# Editing a nanobody against a DUF1016 protein

The target is a DUF1016 N-terminal domain-containing protein from Bacteroidota.

Target sequence: MTNFAQLIKAVAFTHQQLQSKAAGAVNQALTIRNYLIGYYIVEFEQNGKGRAAYGKNLLEKMAVKLAIRGLTAPELSRCRQFYLVYPQILGTLSQEFHLLPANIFGTLSQESKKAAPAKRVTVTAAKIVSNLSFSHIAELIKIEDPLKRSFYEVEAIKGIWGVRELKRQINSLYFERSSLSSKPQKLSAAIRKR

Starting nanobody, numbered sequentially along the chain: QVQLQESGGGLVQPGGSLRLSCSASGSDFSRFPLGWYRQALGKQRELVANIHRSAPPYYIDSVKGRFTISRDNAKNMVYLQMNSLKPEDTAVYFCNAIRLVFGPGFAILNYWGQGTQVTVSS

A model of the two together, with the target as the first chain:
């Protein structure tokens, strides 16, 4: 640093970059949390007839009992839907999360390593969790057509769209106006290349 | 703990069919998310299909309509029916099970079989 202006720019840039990185890590952790909450809800609903019939009241009762800011019944419903739409994500999380005591985790982890090839899960599943916030995912899970949903996943990641831009593109019917929407084989091929 | 063993691989001509089987031992298999992955020579392992307890089966786009995953919880088996096989489907196919561990902590573990070779060539 040779002058005060350069010092100020260096400090501001460093702060901005590392604060942005920290915010991204928080967003990823909360996205993973919401995915796992969705899995827990679905698994609980399948463990008994009374629990399946209880499903609508379940989320409201969970929200009250948990008393966690932001985990309302609608948010819990979105978590449930997130898991149902993206079951392929579950396997990608094994290297991201463990909270077991070291002696127990080490035993389970060694057994898992003995049985496993040393390879990663697909890049697309990892990109969803690492590049999109839960707010993006909440918009994407509203899209019923899997090809249309995949189109917006790819475009939002590639274009680094914020949630507002994603919503705007969906509402402006960008998929429907694209040449790929009328040519499913070409769309599927373009998605695979990404 | 969980042990997985694949079978049913082999050499087949393009357009042919194979049925992969995976037997499991050691745990209550009916609760585990199950899947099939494949690894072509020199490439990374990729998901092919999975079947969770409560979600519809999932398939990658390149196998939709040709492959069918199913499970038989009474026999602790998972299957992959592969129809209309293409040379691009040539790979080692691995059975997968996912175990979530709850208690004083939390973990997500992937279990794998040894793999079975599928070769599609004329």
């Amino acid at each position: 640093m040779t002058n005060f202006a350069q010092l100020i720019k260096a400090v501001a840039f460093t702060h901005q970059q590392l604060q942005s990185k920290a915010a991204g890590a928080v967003n990823q952790a909360l996205t993973i949390r919401n995915y796992l909450i969705g899995y827990y809800i679905v698994e609980f609903e399948q463990n008994g007839k009374g629990r399946a019939a209880y499903g609508k009241n379940l989320l409201e009762k969970m929200a009250v009992k948990l008393a966690i800011r932001g985990l309302t019944a609608p948010e819990l419903s979105r978590c449930r839907q997130f898991y149902l739409v993206y079951p392929q994500i579950l396997g990608t999380l094994s290297q991201e999360f463990h909270l077991l005591p070291a002696n127990i985790f080490g035993t389970l982890s060694q057994e898992s390593k003995k049985a496993a090839p040393a390879k990663r899960v697909t890049v697309t599943a990892a990109k969803i969790v690492s590049n999109l916030s839960f707010s993006h995912i909440a918009e994407l899970i509203k899209i019923e057509d899997p090809l249309k949903r995949s189109f917006y996943e790819v475009e939002a990641i590639k274009g680094i769209w914020g949630v507002r831009e994603l919503k705007r593109q969906i509402n402006s019917l960008y998929f429907e106006r694209s040449s790929l929407s009328s040519k499913p084989q070409k769309l599927s091929a373009a998605i695979r290349k990404r | 703990q969980v042990q997985l063993q694949e079978s049913g691989g082999g050499l087949v001509q393009p357009g042919g069919s194979l049925r992969l089987s995976c037997s499991a031992s050691g745990s209550d298999f009916s609760r585990f998310p199950l899947g099939w992955y494949r690894q072509a020579l020199g490439k990374q392992r990729e998901l092919v299909a999975n079947i969770h307890r409560s979600a519809p089966p999932y398939y990658i786009d390149s196998v939709k309509g040709r492959f069918t995953i199913s499970r038989d919880n009474a026999k602790n088996m998972v299957y992959l029916q592969m129809n209309s096989l293409k040379p691009e489907d040539t790979a080692v196919y691995f059975c997968n099970a996912i175990r979530l561990v709850f208690g004083p902590g939390f973990a997500i573990l992937n279990y794998w079989g040894q793999g079975t070779q599928v070769t599609v060539s004329s």

All structures are computed, and every binding outcome is a prediction drawn from them, not a measurement.

## CDR3 and its companion loops

The starting nanobody is the first reference. Its CDR3 residue Ile98 rests on target Leu90 and Gly91, while Gly105 grazes target Leu99 and Leu100. Do p.Ile98Met and p.Gly105Met improve predicted recognition?

No, it worsens sharply, and no reliable binding pose emerges. Methionine replaces both a compact branched group and a flexible glycine, so either packing or loop shape may suffer.

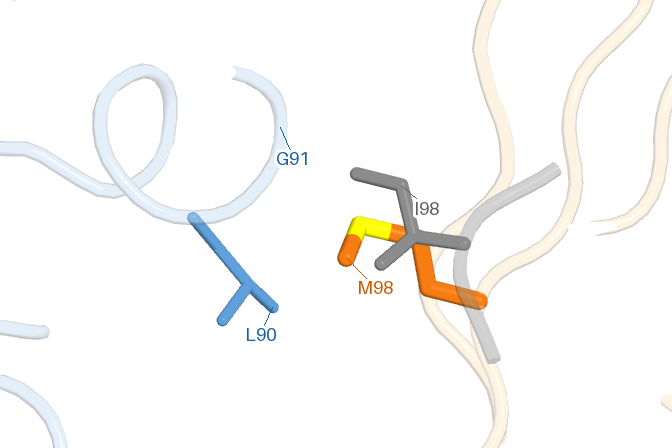
The p.Ile98Met edit beside target Leu90 and Gly91, with the old side chain gray, the new one orange and target residues blue. Only one of the repeated predictions is pictured each time, with dashes for its possible hydrogen bonds; a bond that most other predictions lack is treated as absent in the text.

In CDR2, His52 hydrogen-bonds to target Tyr83 and contacts Pro87 and Leu90. In CDR3, Leu100 meets target Tyr39 and Leu90, and Phe106 lies against target Leu36, Tyr40 and Phe97. What is expected from p.His52Ala, p.Leu100Pro and p.Phe106Ile?

Binding is expected to diminish greatly, and the pose becomes uncertain. Alanine cannot make histidine's hydrogen bond and proline restricts the backbone, but neither effect is isolated.

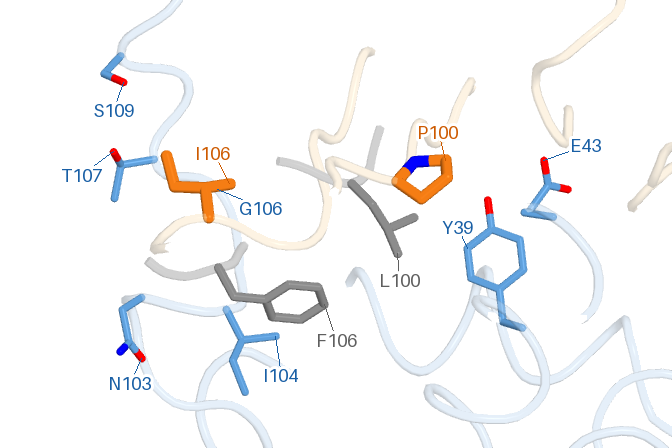
The p.Phe106Ile and p.Leu100Pro edits near target Tyr39, Glu43 and Ile104.

Near binder Leu100 and its contacts with target Tyr39 and Leu90, binder Phe102 touches target Tyr40. Is a design with p.Leu100Lys and p.Phe102Trp a predicted improvement or regression?

It is a large regression, without a dependable pose. Placing a charge against nonpolar surface may be costly, though the larger tryptophan could also be responsible.

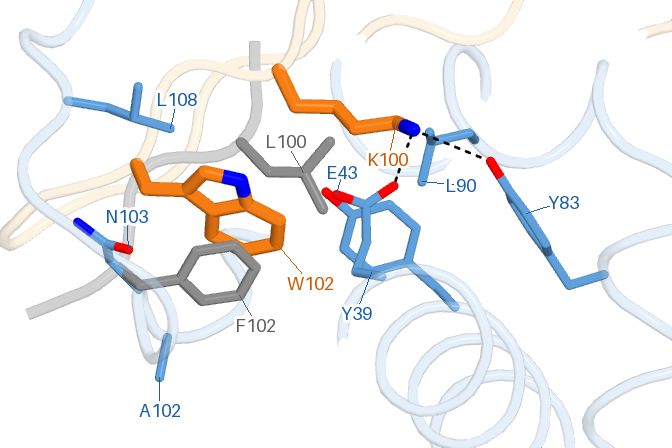
The p.Phe102Trp and p.Leu100Lys edits near target Tyr39, Leu90 and Leu108.

CDR1 residue Pro33 shares target Leu90 with binder Ile98, while CDR3 residue Arg99 brushes target Leu108. How does predicted affinity respond to p.Pro33Thr, p.Ile98Thr and p.Arg99Met?

It falls steeply, leaving the placement unresolved. The threonines may give Leu90 poorer hydrophobic cover. Both substitutions at binder position 98 accompany losses, but always alongside other edits.

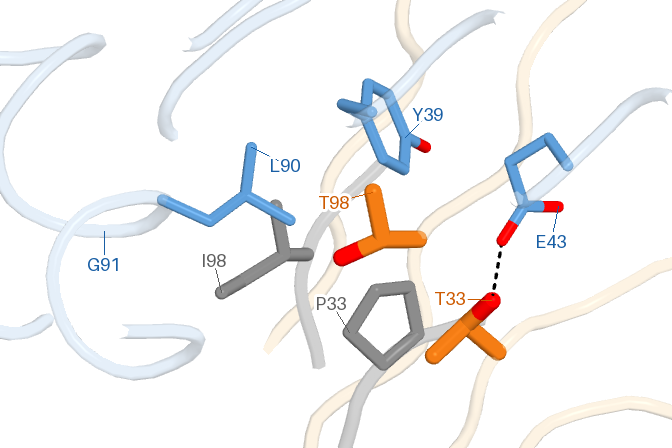
The p.Ile98Thr and p.Pro33Thr edits near target Tyr39, Leu90 and Gly91.

CDR1 residue Arg31 skims target Tyr39 and Glu43. In CDR3, Gly105 lightly meets target Leu99 and Leu100, and Tyr111 leans on target Glu111. Do p.Arg31Tyr, p.Gly105Ser and p.Tyr111Phe improve modelled recognition?

No, it becomes much worse, with no convincing pose. The old contacts explain little, although the loop may need glycine's flexibility at 105.

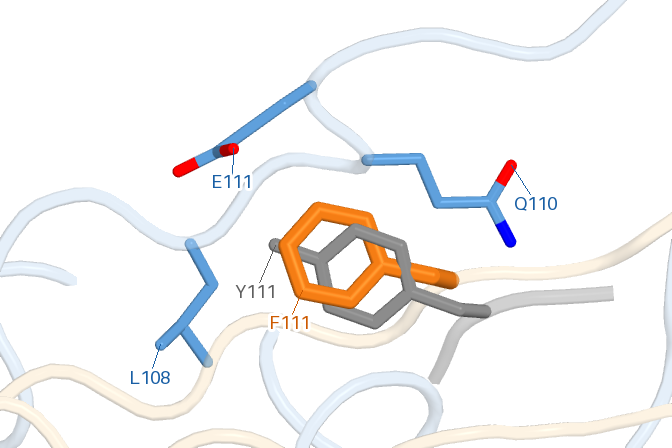
The p.Tyr111Phe edit near target Leu108, Gln110 and Glu111.

Binder Leu100 sits against target Tyr39 and Leu90. What is the expected effect of p.Leu100Tyr alone?

Binding is expected to weaken greatly, and the model cannot place the nanobody reliably. This time the loss belongs to one edit. A rigid ring with a polar tip probably fits this spot less well than an aliphatic side chain.

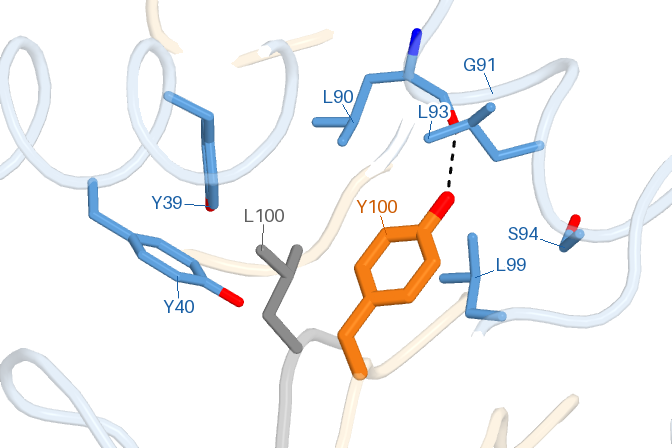
The p.Leu100Tyr edit near target Tyr39, Tyr40 and Leu90.

## CDR2 and the CDR3 hydrophobic contacts

CDR2 residue Tyr58 covers target Pro87 and Gln88. Binder Arg31 lies near target Tyr39 and Glu43, and binder Phe106 contacts target Leu36, Tyr40 and Phe97. Do p.Arg31His, p.Tyr58Leu and p.Phe106Val make a predicted advance or setback?

They make a severe setback, with no trustworthy pose. Removing both aromatic rings may cost packing surface, but the edits cannot be judged separately.

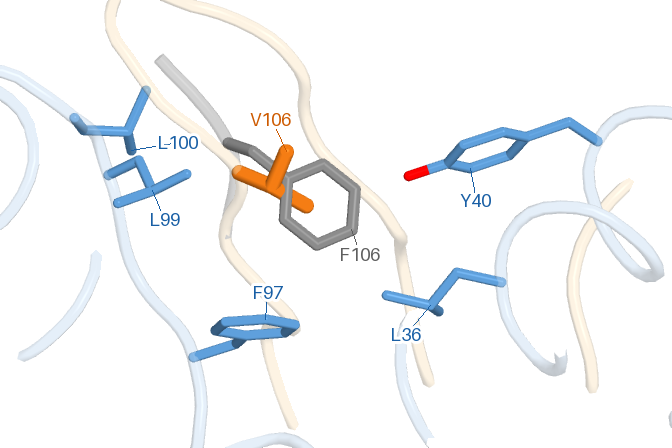
The p.Phe106Val edit, overlaid on the reference pose, near target Leu36, Tyr40 and Phe97.

Binder Tyr58 meets target Pro87 and Gln88, binder Leu100 meets target Tyr39 and Leu90, and CDR3 residue Ala107 meets target Leu100 and Phe105. How does predicted affinity change with p.Tyr58Gly, p.Leu100Ile and p.Ala107Val?

It drops heavily, and the arrangement is uncertain. Glycine removes an entire ring and valine adds bulk, so this says little about the conservative isoleucine edit.

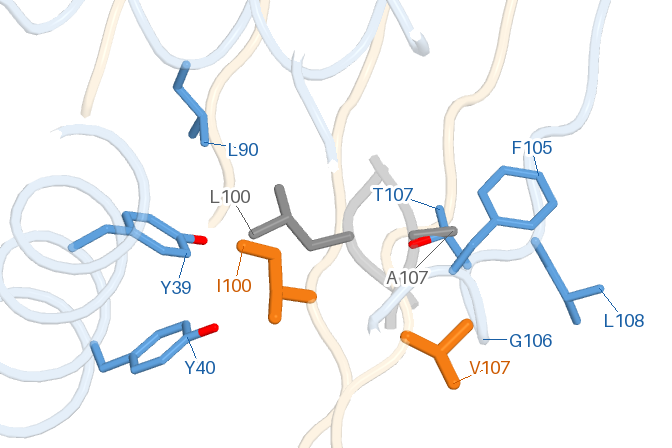
The p.Leu100Ile and p.Ala107Val edits near target Tyr39, Leu90 and Phe105.

CDR2 residue Ser54 touches target Gln46. Does p.Ser54Leu improve predicted recognition?

No, it worsens, though less than in the preceding designs, and no firm pose results. Leucine may be too bulky for this spot beside a polar glutamine.

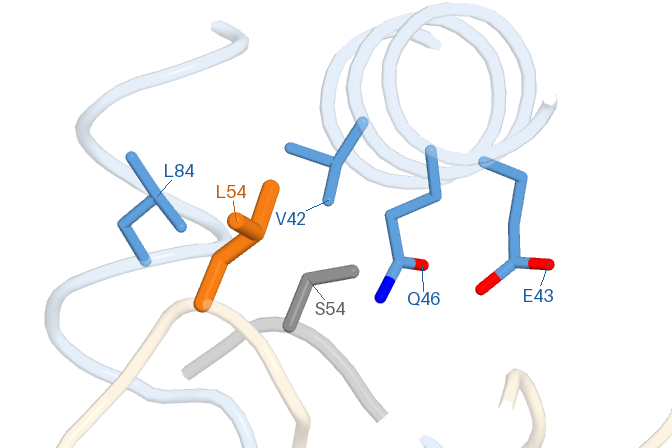
The p.Ser54Leu edit near target Val42, Glu43, Gln46 and Leu84.

What should be expected if p.Leu100His alone changes the binder's contact with target Tyr39 and Leu90?

Binding is expected to diminish greatly, without a credible pose. As with tyrosine, a flat ring bearing polar atoms seems a poor substitute for leucine.

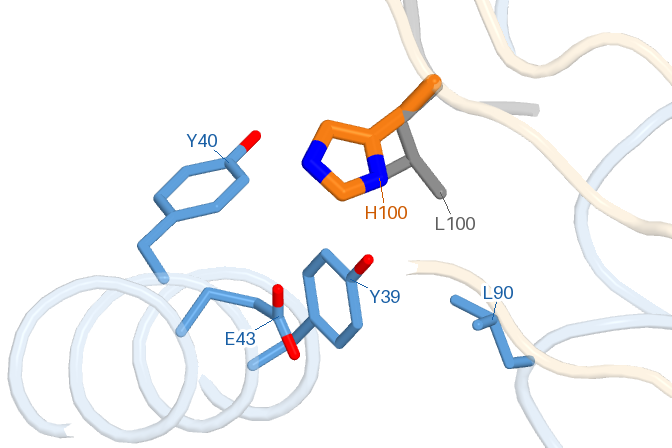
The p.Leu100His edit, overlaid on the reference pose, near target Tyr39, Tyr40 and Leu90.

Binder Tyr58 rests on target Pro87 and Gln88, binder Arg99 grazes target Leu108, and binder Phe106 meets target Leu36, Tyr40 and Phe97. Are p.Tyr58Phe, p.Arg99Tyr and p.Phe106Met together a predicted improvement or regression?

They are a large regression, and the pose is unsettled. Keeping a ring at 58 is not enough here, and the contacts single out no cause.

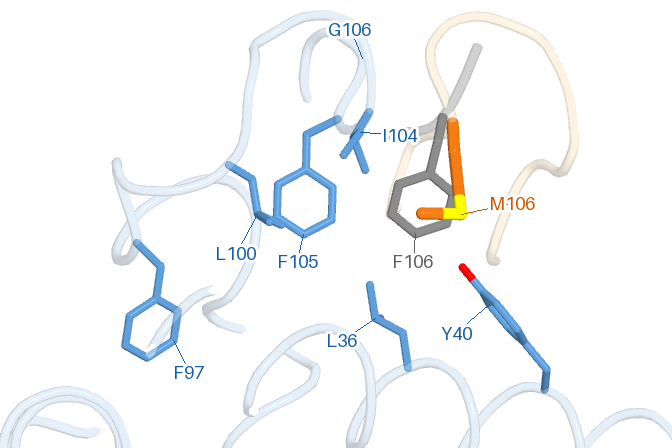
The p.Phe106Met edit near target Leu36, Tyr40 and Phe97.

## The surface around target Leu90 and Ser94

CDR3 residue Ile108 contacts target Leu93 and Ser94. What happens to predicted affinity with p.Ile108Phe?

It rises, and this design becomes the reference. Phe108 reaches target Leu36, Tyr39, Leu90, Ser94 and Leu100, suggesting that the larger ring fills a mostly hydrophobic hollow.

The pose also shifts. Framework Tyr37 gains a hydrogen bond to target Gln95, and binder Ala55 meets target Leu84. Binder Phe106 leaves target Tyr40, and binder Tyr111 leaves target Glu111.

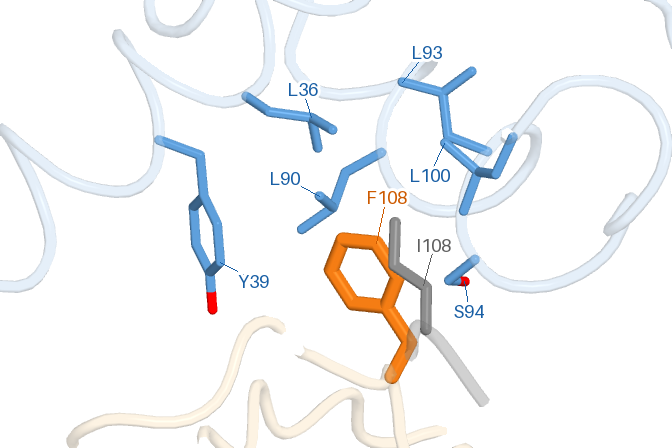
The p.Ile108Phe edit among target Leu36, Tyr39, Leu90, Leu93, Ser94 and Leu100.

In this reference, binder Ser54 hydrogen-bonds to target Gln46, binder Leu100 touches target Tyr39 and Tyr40, and binder Phe106 touches target Leu36 and Leu100. Do p.Ser54Gly, p.Leu100Ile and p.Phe106Ile improve predicted recognition?

Yes, and all three join Phe108 in the reference. Gly54 only brushes target Val42, Gln46 and Leu84, while Ile100 keeps target Tyr39. Ile106 contacts target Phe105 and forms a backbone hydrogen bond with target Gly106. Binder His52 loses its packing against target Tyr83.

The backbone pairing may help, but no edit earns individual credit. Both isoleucines appeared earlier in weaker designs, so accompanying edits or the shifted pose evidently matter.

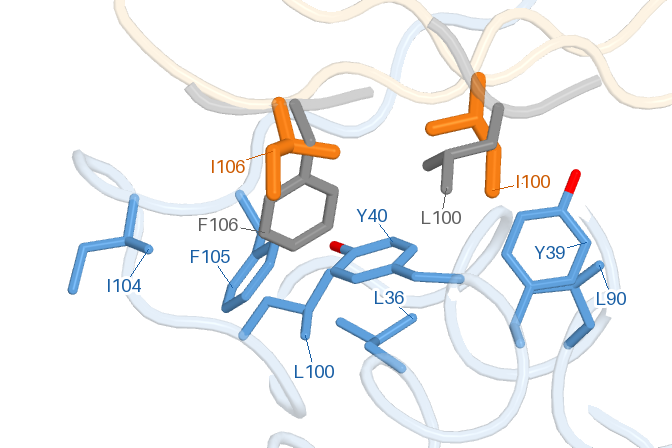
The p.Phe106Ile and p.Leu100Ile edits near target Tyr39, Leu90 and Phe105.

Binder Pro33 now contacts target Tyr39 and Leu90, while CDR2 residue Ala55 skims target Tyr83, Leu84 and Pro87. What is the expected effect of p.Pro33Gln and p.Ala55Val?

Binding is expected to strengthen, and both edits enter the reference. Gln33 hydrogen-bonds to target Tyr83 and the Pro87 backbone while still touching Leu90. Val55 settles against target Tyr83, Leu84 and Pro87. Added polar pairing and fuller nonpolar packing could each contribute.

Elsewhere, binder His52 trades target Pro87 and Leu90 for Tyr39, and binder Tyr37 loses its bond to target Gln95.

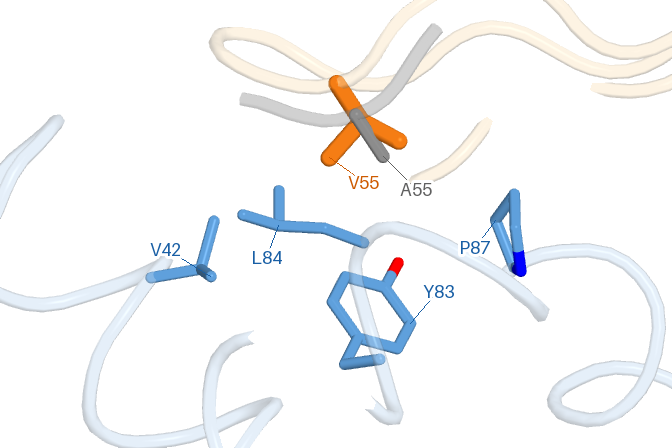
The p.Ala55Val edit near target Val42, Tyr83, Leu84 and Pro87.

CDR2 residue Pro56 grazes target Leu84, and binder Arg99 grazes target Tyr39. Binder Ile100 contacts target Tyr39 and Leu90, its backbone hydrogen-bonding to Tyr39. Are p.Pro56Leu, p.Arg99Phe and p.Ile100Lys a predicted step forward or back?

They are a large step back, with no reliable pose, so the reference stands. Lysine again puts charge at a hydrophobic contact, although the other edits may share the blame.

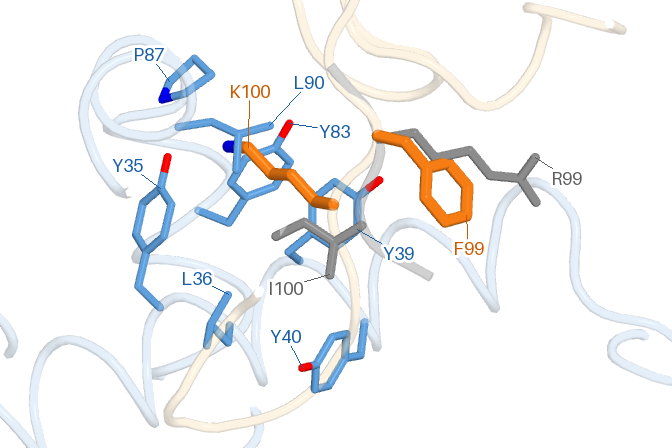
The p.Ile100Lys and p.Arg99Phe edits, overlaid on the reference pose, near target Tyr39, Tyr83 and Leu90.

## The whole interface

The best design carries p.Pro33Gln, p.Ser54Gly, p.Ala55Val, p.Leu100Ile, p.Phe106Ile and p.Ile108Phe. Its interface is confidently modelled, and it is predicted to bind far better than the starting nanobody.

Final sequence: QVQLQESGGGLVQPGGSLRLSCSASGSDFSRFQLGWYRQALGKQRELVANIHRGVPPYYIDSVKGRFTISRDNAKNMVYLQMNSLKPEDTAVYFCNAIRIVFGPGIAFLNYWGQGTQVTVSS

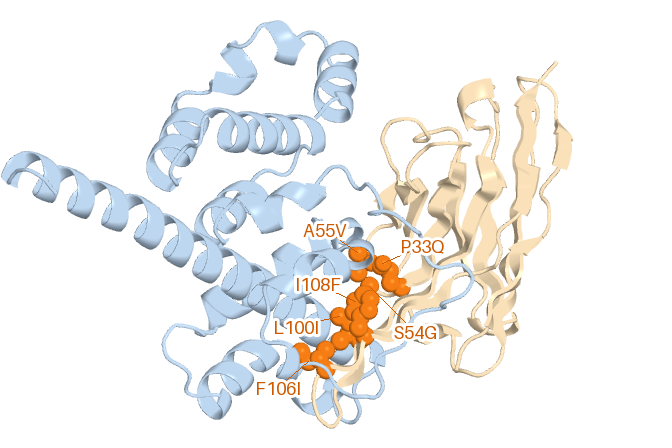
The final complex, with the target pale blue, the binder pale orange and side chains that differ from the start as orange spheres.

The predictions favor aliphatic side chains at binder positions 98 and 100, covering target Leu90 and Tyr39. They also favor phenylalanine at 108, the only gain traced to a single edit, which finally rests on target Ser94 and Phe97. From Ile106 to Trp112, the binder makes backbone hydrogen bonds along the target loop spanning Ile104 to Ser112.

Around target Tyr83, Leu84 and Pro87, the favored arrangement combines hydrogen bonds from binder Gln33 and His52 with packing by Val55 and Tyr58. Binder Arg53 bonds to target Asn47, and framework Arg45 and Trp112 lie against target Pro117. These roles come from modelled contacts, without isolated edits to confirm them.

The clearest choices to avoid are tyrosine or histidine at binder position 100 and leucine at 54, where small residues appear better suited. Lysine or proline at 100 also looks unfavorable, though each appears only alongside other edits.